The target is a Cupin 2 conserved barrel domain protein from Aminobacteriaceae: MIICKDRQQKLKKDNPAGGTGSLHCLYAIPKGEGFSGSSFSMIGTMTLEPGASIGAHLHENDEECFVILSGEGLYEENDGTLHKVCAGDVTLTFRGERHGLSNTGKEPLVFIAMIVQ

The starting binder is a nanobody (VHH) of 126 residues: QVQLQESGGGLVAAGGSLRLSCAASGNISNILMMGWYRQAPGKERELVASILPYGAAYYADSVKGRFTISRDNAKNTVYLAMASLKPEDTAVYYCAAMEDNLPVIRRGDPSQYNYWGQGTQVTVSS

Co-folded model of the target and the binder:
Amino acid sequence: MIICKDRQQKLKKDNPAGGTGSLHCLYAIPKGEGFSGSSFSMIGTMTLEPGASIGAHLHENDEECFVILSGEGLYEENDGTLHKVCAGDVTLTFRGERHGLSNTGKEPLVFIAMIVQ
Amino acid sequence: QVQLQESGGGLVAAGGSLRLSCAASGNISNILMMGWYRQAPGKERELVASILPYGAAYYADSVKGRFTISRDNAKNTVYLAMASLKPEDTAVYYCAAMEDNLPVIRRGDPSQYNYWGQGTQVTVSS
């Protein structure tokens, strides 16, 4: 299956998960629109504007992966530790864990996000 | 060098409110995080709240829902609005600032903060 870029859904989220600023989403698979029998529950290309953040939040029954494509950010791990991340970095959030992401730089922070159940 | 000056401490009855201010001056261009710590007599300094340059905030569990941290970048000032104060909130409150030079940041690790104010006393009477 191929999901062409021009068929992907655009969404702007303000203050995502209680964060600051805006998150721009380009969903290949929007939340709740997964295919029957698949574990992929969300796939998208995300952009955090300079100064925007996704607030720390719990993944109770799923796992999330970020693949950083460009820009730099601060990634909050489950224990509250903040790690600088840059292009090429991959983050994993397992079931029962919390995470967050902030763009403290001057350039857009672009990443792929994937949720599996 | 960065200088931090706290103000707004004092004596207040339980259930009351106070607003602390921390004015930052000097070479502030490399500051990543500012926050408030407190130290009660005989205890270690503990993190109360912290804030990133664009307003993303963190709170210790003991103060969530009662305290609000905010930042006015035009004035280089960080505020701590404290409501529903309890006798357990009695402490010296310190403003702290962290430079943007570490790859791993622990908000609750006082050794990672480069600059500290002199402290302001908050006393909550029962």

The site comprises target strand residues G51, S53, L74, E76, G80 to K84 and S102, plus loop residues T20, D79 and T104. The nanobody, numbered sequentially rather than by an antibody scheme, meets it with CDR1 (L32), CDR2 (L52, Y54) and CDR3 (D100, P103 to R107). All structures and binding effects here are computed, not measured. Each candidate is built on the parent, meaning the best design so far, and compared with it.

The first candidate is Y54L in CDR2, where the tyrosine rests against target G51 and T104. In the complex, the mutation is predicted to reduce affinity. Leucine reaches target P50 and G51 but not T104, and CDR3 loses hydrogen bonds to the target backbone at K84 and G80, although binder V104 gains contact with target T81. The shorter, branched side chain may seat the whole nanobody differently.

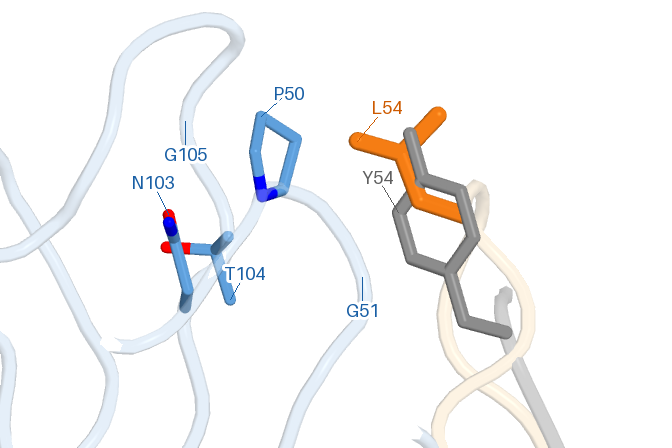
Y54L near target P50, G51 and T104, with the old side chain gray, the new one orange and target residues blue. Each close-up shows one of several predicted models, with close polar atoms joined by dashes; the text goes by what most predictions agree on, which may be fewer bonds.

Y54E replaces the same ring, lying against target G51 and T104, with an acid. Set against the parent, its modelled binding is inferior. Glutamate keeps the G51 contact and hydrogen-bonds to target S102, but gives up T104. The new bond probably does not repay the cost of pulling a charge away from water.

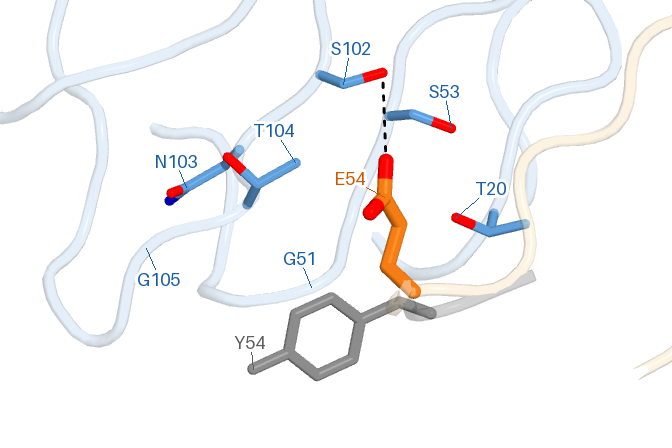
Y54E among target G51, S102 and T104.

L102P and R107K come together in CDR3. Binder L102 only grazes target K84, while R107 forms a salt bridge with target E76, hydrogen-bonds to the G80 backbone and lies against L82. With both applied, binding should weaken sharply. Lysine keeps those interactions and proline still grazes K84, but binder P103 loses its backbone bond to K84 and R106 its packing against target T81. Proline may distort the loop, though neither mutation is tested alone.

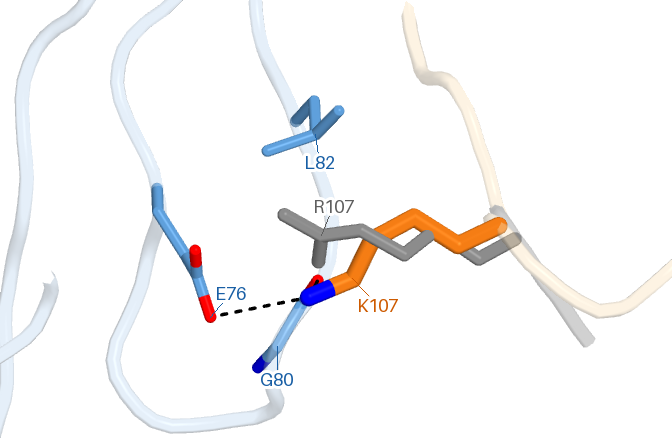
R107K beside target E76, G80 and L82.

G55R puts a long, charged side chain on a CDR2 glycine that just brushes target T20. This is computed to lower affinity. Arginine also does no more than brush T20, and the backbone of binder L102 gains a hydrogen bond to target K84. The contacts do not explain the loss, but the loop may need glycine's conformational freedom.

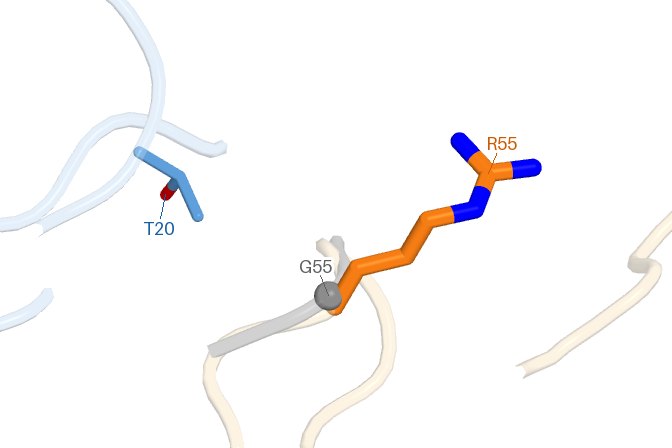
G55R next to target T20.

A56S adds a hydroxyl to a CDR2 alanine in light contact with target T20, S53 and S102. Predicted binding falls below the parent's. Serine stays near the two target serines without bonding to either and loses touch with T20, so the hydroxyl may be giving up water for no return.

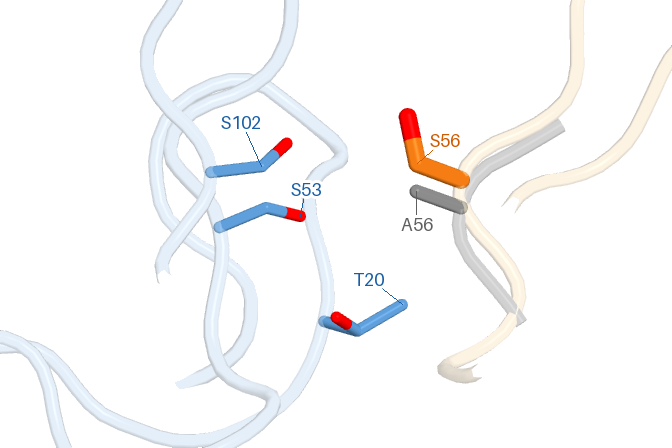
A56S with target T20, S53 and S102.

V104L enlarges the CDR3 valine that sits against target H83. The interaction is expected to weaken. Leucine keeps H83 and also reaches target T81, so the extra contact brings no benefit. One possible reason is that β-branched valine better suits the extended backbone here.

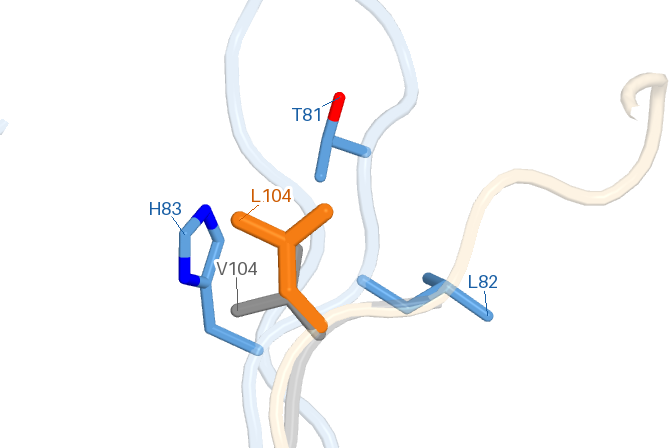
V104L alongside target T81, L82 and H83.

D100S removes the CDR3 carboxylate that forms a salt bridge with target K84. The model treats this as an affinity-reducing change. The serine's backbone hydrogen-bonds to K84, but the salt bridge is gone, as is the backbone bond from binder P103 to that lysine. The charge pair plausibly helps hold this end of the loop in place.

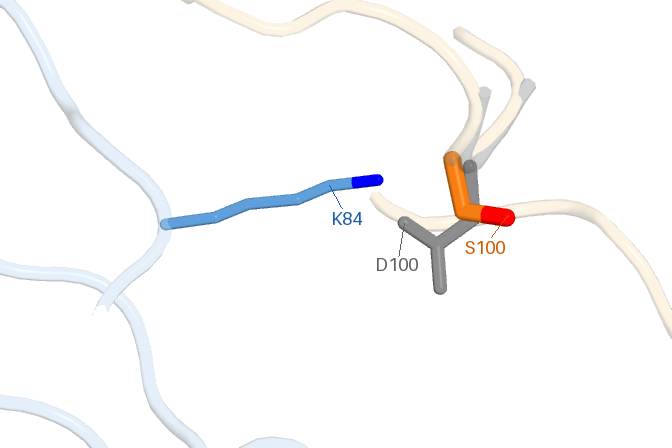
D100S facing target K84.

Y54G and L102M are made together, removing the ring that lies against target G51 and T104 and replacing the leucine that skims target K84. Computed binding is superior, and this candidate becomes the parent. Glycine only brushes target T20 and G51, and methionine still skims K84, so new contacts do not account for the gain. Glycine might let CDR2 relax in a way that tyrosine, leucine and glutamate cannot, but methionine could equally be responsible.

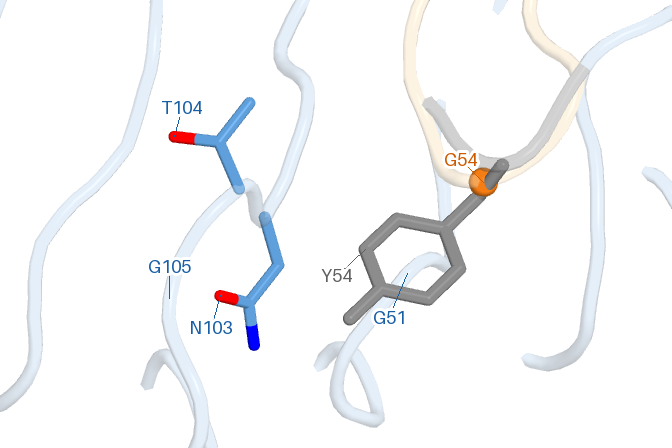
Y54G near target G51 and T104.

The next candidate adds D100N and I105L in CDR3. D100 pairs with the charge of target K84, while I105 nestles against target L74 and L82 and makes a backbone hydrogen bond with L82. Binding should weaken. Asparagine hydrogen-bonds to K84 without a salt bridge, and leucine keeps L74 and the backbone bond but no longer packs against L82. Either loss could matter, and the first echoes D100S.

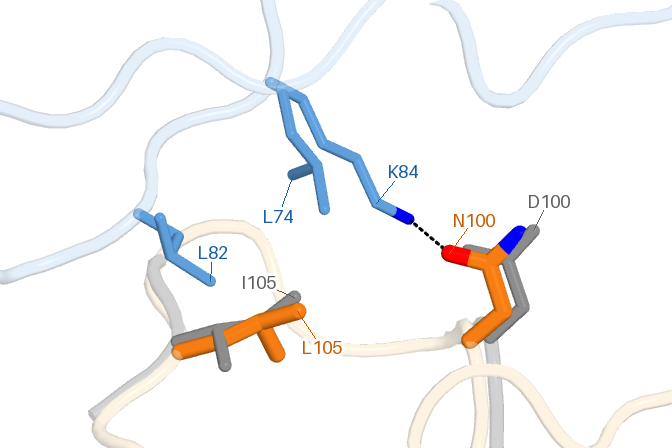
D100N and I105L with target L74, L82 and K84.

R106K exchanges the CDR3 arginine lying against target T81 for another basic residue. The change is predicted to be about neutral, so the parent stays. Lysine makes only slight contact with T81, and binder L32 comes away from target L74. Neither contact appears to contribute much.

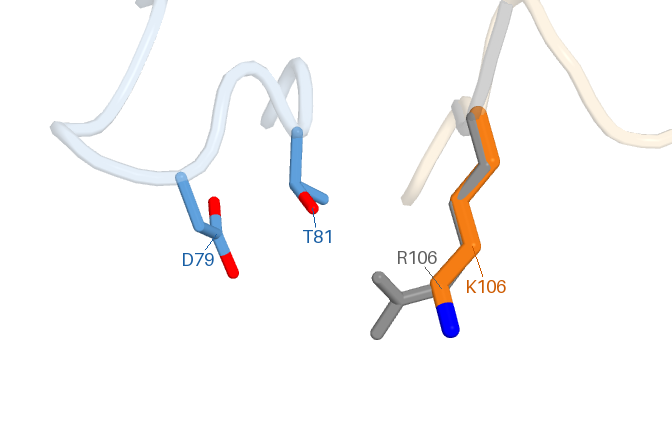
R106K near target D79 and T81.

G54A and I105H alter the CDR2 glycine that brushes target T20 and G51 and the CDR3 isoleucine that covers target L74 and L82. Predicted binding is far inferior to the parent's. The complex cannot be modelled with confidence, so there are no new contacts to interpret. A polar imidazole would seem a poor match for two leucines, but the alanine may share the blame.

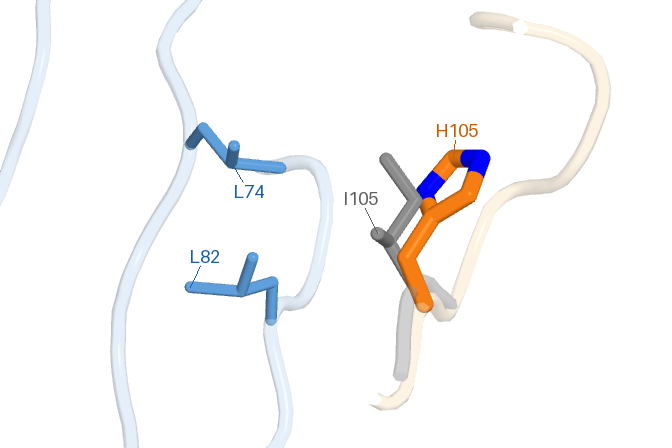
I105H with target L74 and L82.

G55Q and V104P replace the glycine at the edge of target T20 and the valine against target H83. The interaction is expected to weaken greatly. Glutamine and proline keep those respective contacts, and the backbone of binder G54 gains a hydrogen bond to T20. However, binder P103 loses its backbone bond to target K84, and L32 leaves target L74. Consecutive prolines may strain CDR3, and losing G55 may also hurt, as G55R suggests.

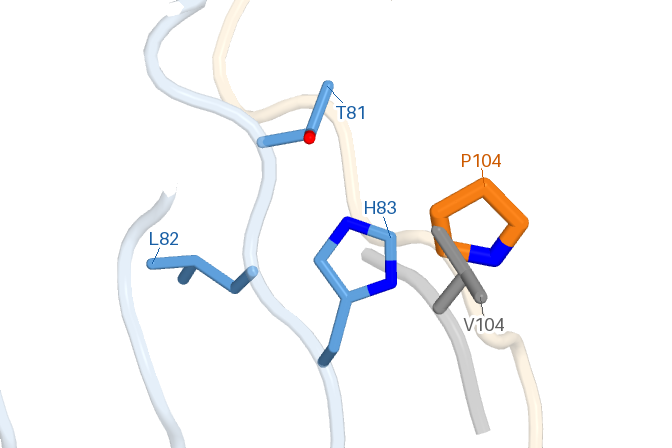
V104P beside target T81, L82 and H83.

P103Q changes the CDR3 proline whose backbone hydrogen-bonds to that of target K84. This is computed to enhance affinity, and the candidate becomes the parent, carrying Y54G and L102M with it. Glutamine preserves the backbone bond and also packs against K84, although binder L32 loses contact with target L74. The longer side chain probably helps by covering part of the lysine, and removing the proline ring may ease the backbone's fit.

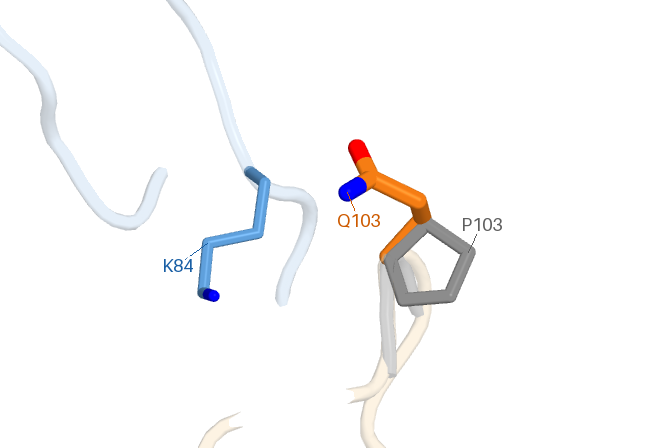
P103Q next to target K84.

L52D and V104A replace the CDR2 leucine against target L74 and the CDR3 valine against target H83. Modelled binding is far below the parent's. Aspartate contacts target L74 and T104 and hydrogen-bonds to S102, and the neighboring CDR2 backbone gains bonds to target S53 and T20. Meanwhile, alanine only skims target T81 to H83, binder Q103 stops packing against K84, and I105 leaves L74. The CDR2 gains apparently cannot offset a charge beside a leucine and a looser CDR3, though the two mutations cannot be separated.

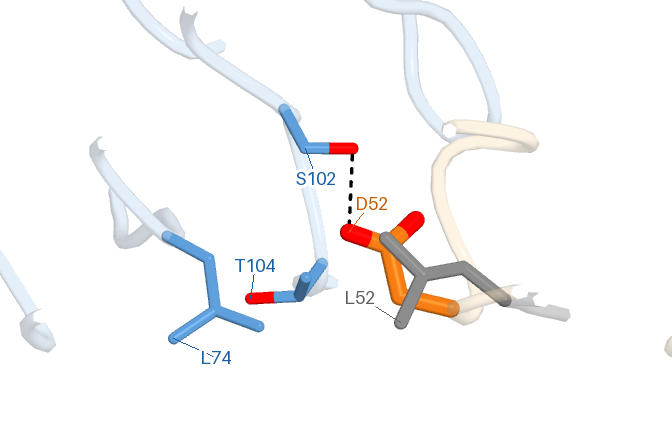
L52D among target L74, S102 and T104.

R106K is tried on this newer parent, where the arginine both lies against target T81 and hydrogen-bonds to it. Binding should remain essentially unchanged, and the parent is kept. Lysine loses the hydrogen bond and just grazes T81, which again suggests that little depends on this side chain's contact.

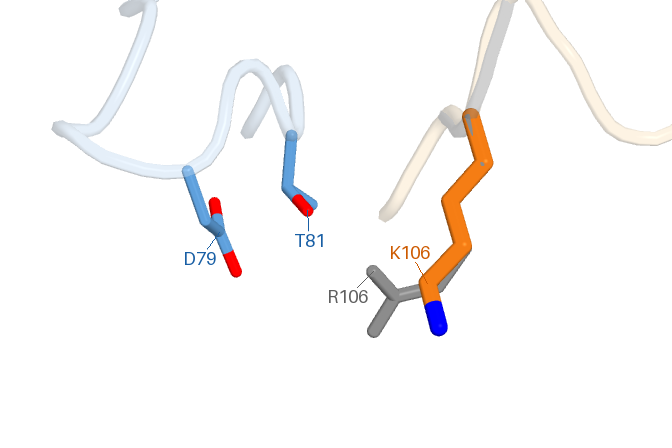
R106K on the newer parent, with target D79 and T81.

R107E reverses the charge of the arginine that pairs with target E76, bonds to the G80 backbone and rests against L82. It is predicted to reduce affinity severely. Glutamate loses the salt bridge and the hydrogen bond and only brushes G80 and L82. New contacts from binder L52 to target T104 and binder Y58 to target L82 do not compensate. The lost bonds and repulsion from E76 are the likely causes.

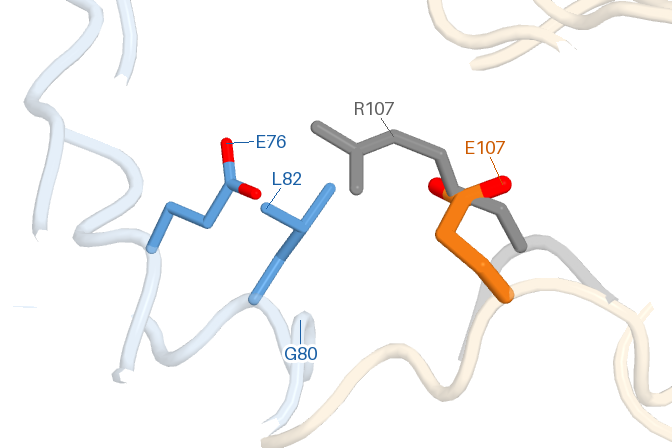
R107E facing target E76, G80 and L82.

The best design overall carries Y54G, L102M and P103Q. It is predicted to bind better than the start, with a confidently modelled interface.

Its sequence is: QVQLQESGGGLVAAGGSLRLSCAASGNISNILMMGWYRQAPGKERELVASILPGGAAYYADSVKGRFTISRDNAKNTVYLAMASLKPEDTAVYYCAAMEDNMQVIRRGDPSQYNYWGQGTQVTVSS

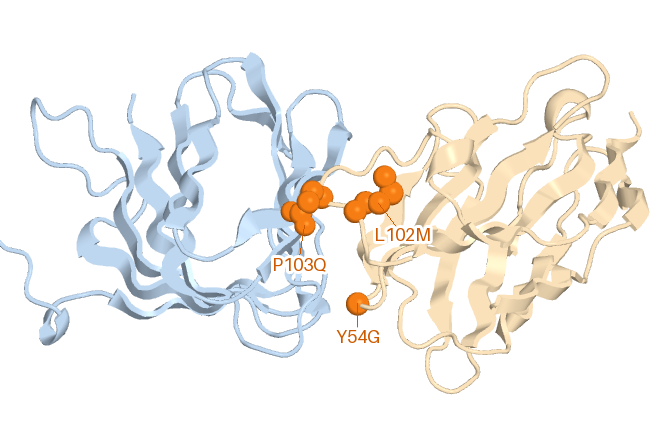
The whole final complex, with the target pale blue, the binder pale orange and the side chains that differ from the start as orange spheres.

For this target, the predictions favor a CDR3 that runs along the strand from T81 to K84, with binder positions 103 and 105 making backbone hydrogen bonds to K84 and L82. Charge pairs flank that stretch: binder D100 meets target K84, and binder R107 meets target E76. Between them, the models prefer glutamine to proline at 103 and valine at 104 against target H83. They also keep isoleucine at 105 over target L74 and L82, and leucine at 52 against L74, though those two are only changed in double mutants. Binder position 106 accepts arginine or lysine.

In CDR2, the predictions favor small residues, with G55, A56 and G54, the last supported only together with M102. They argue against neutralizing binder position 100, making 107 acidic and, more tentatively, adding prolines to CDR3 or polar groups against target L74 and L82. Extra hydrogen bonds from CDR2 are not enough to raise predicted affinity in these candidates, so preserving the CDR3 backbone pairing and its flanking charges comes first.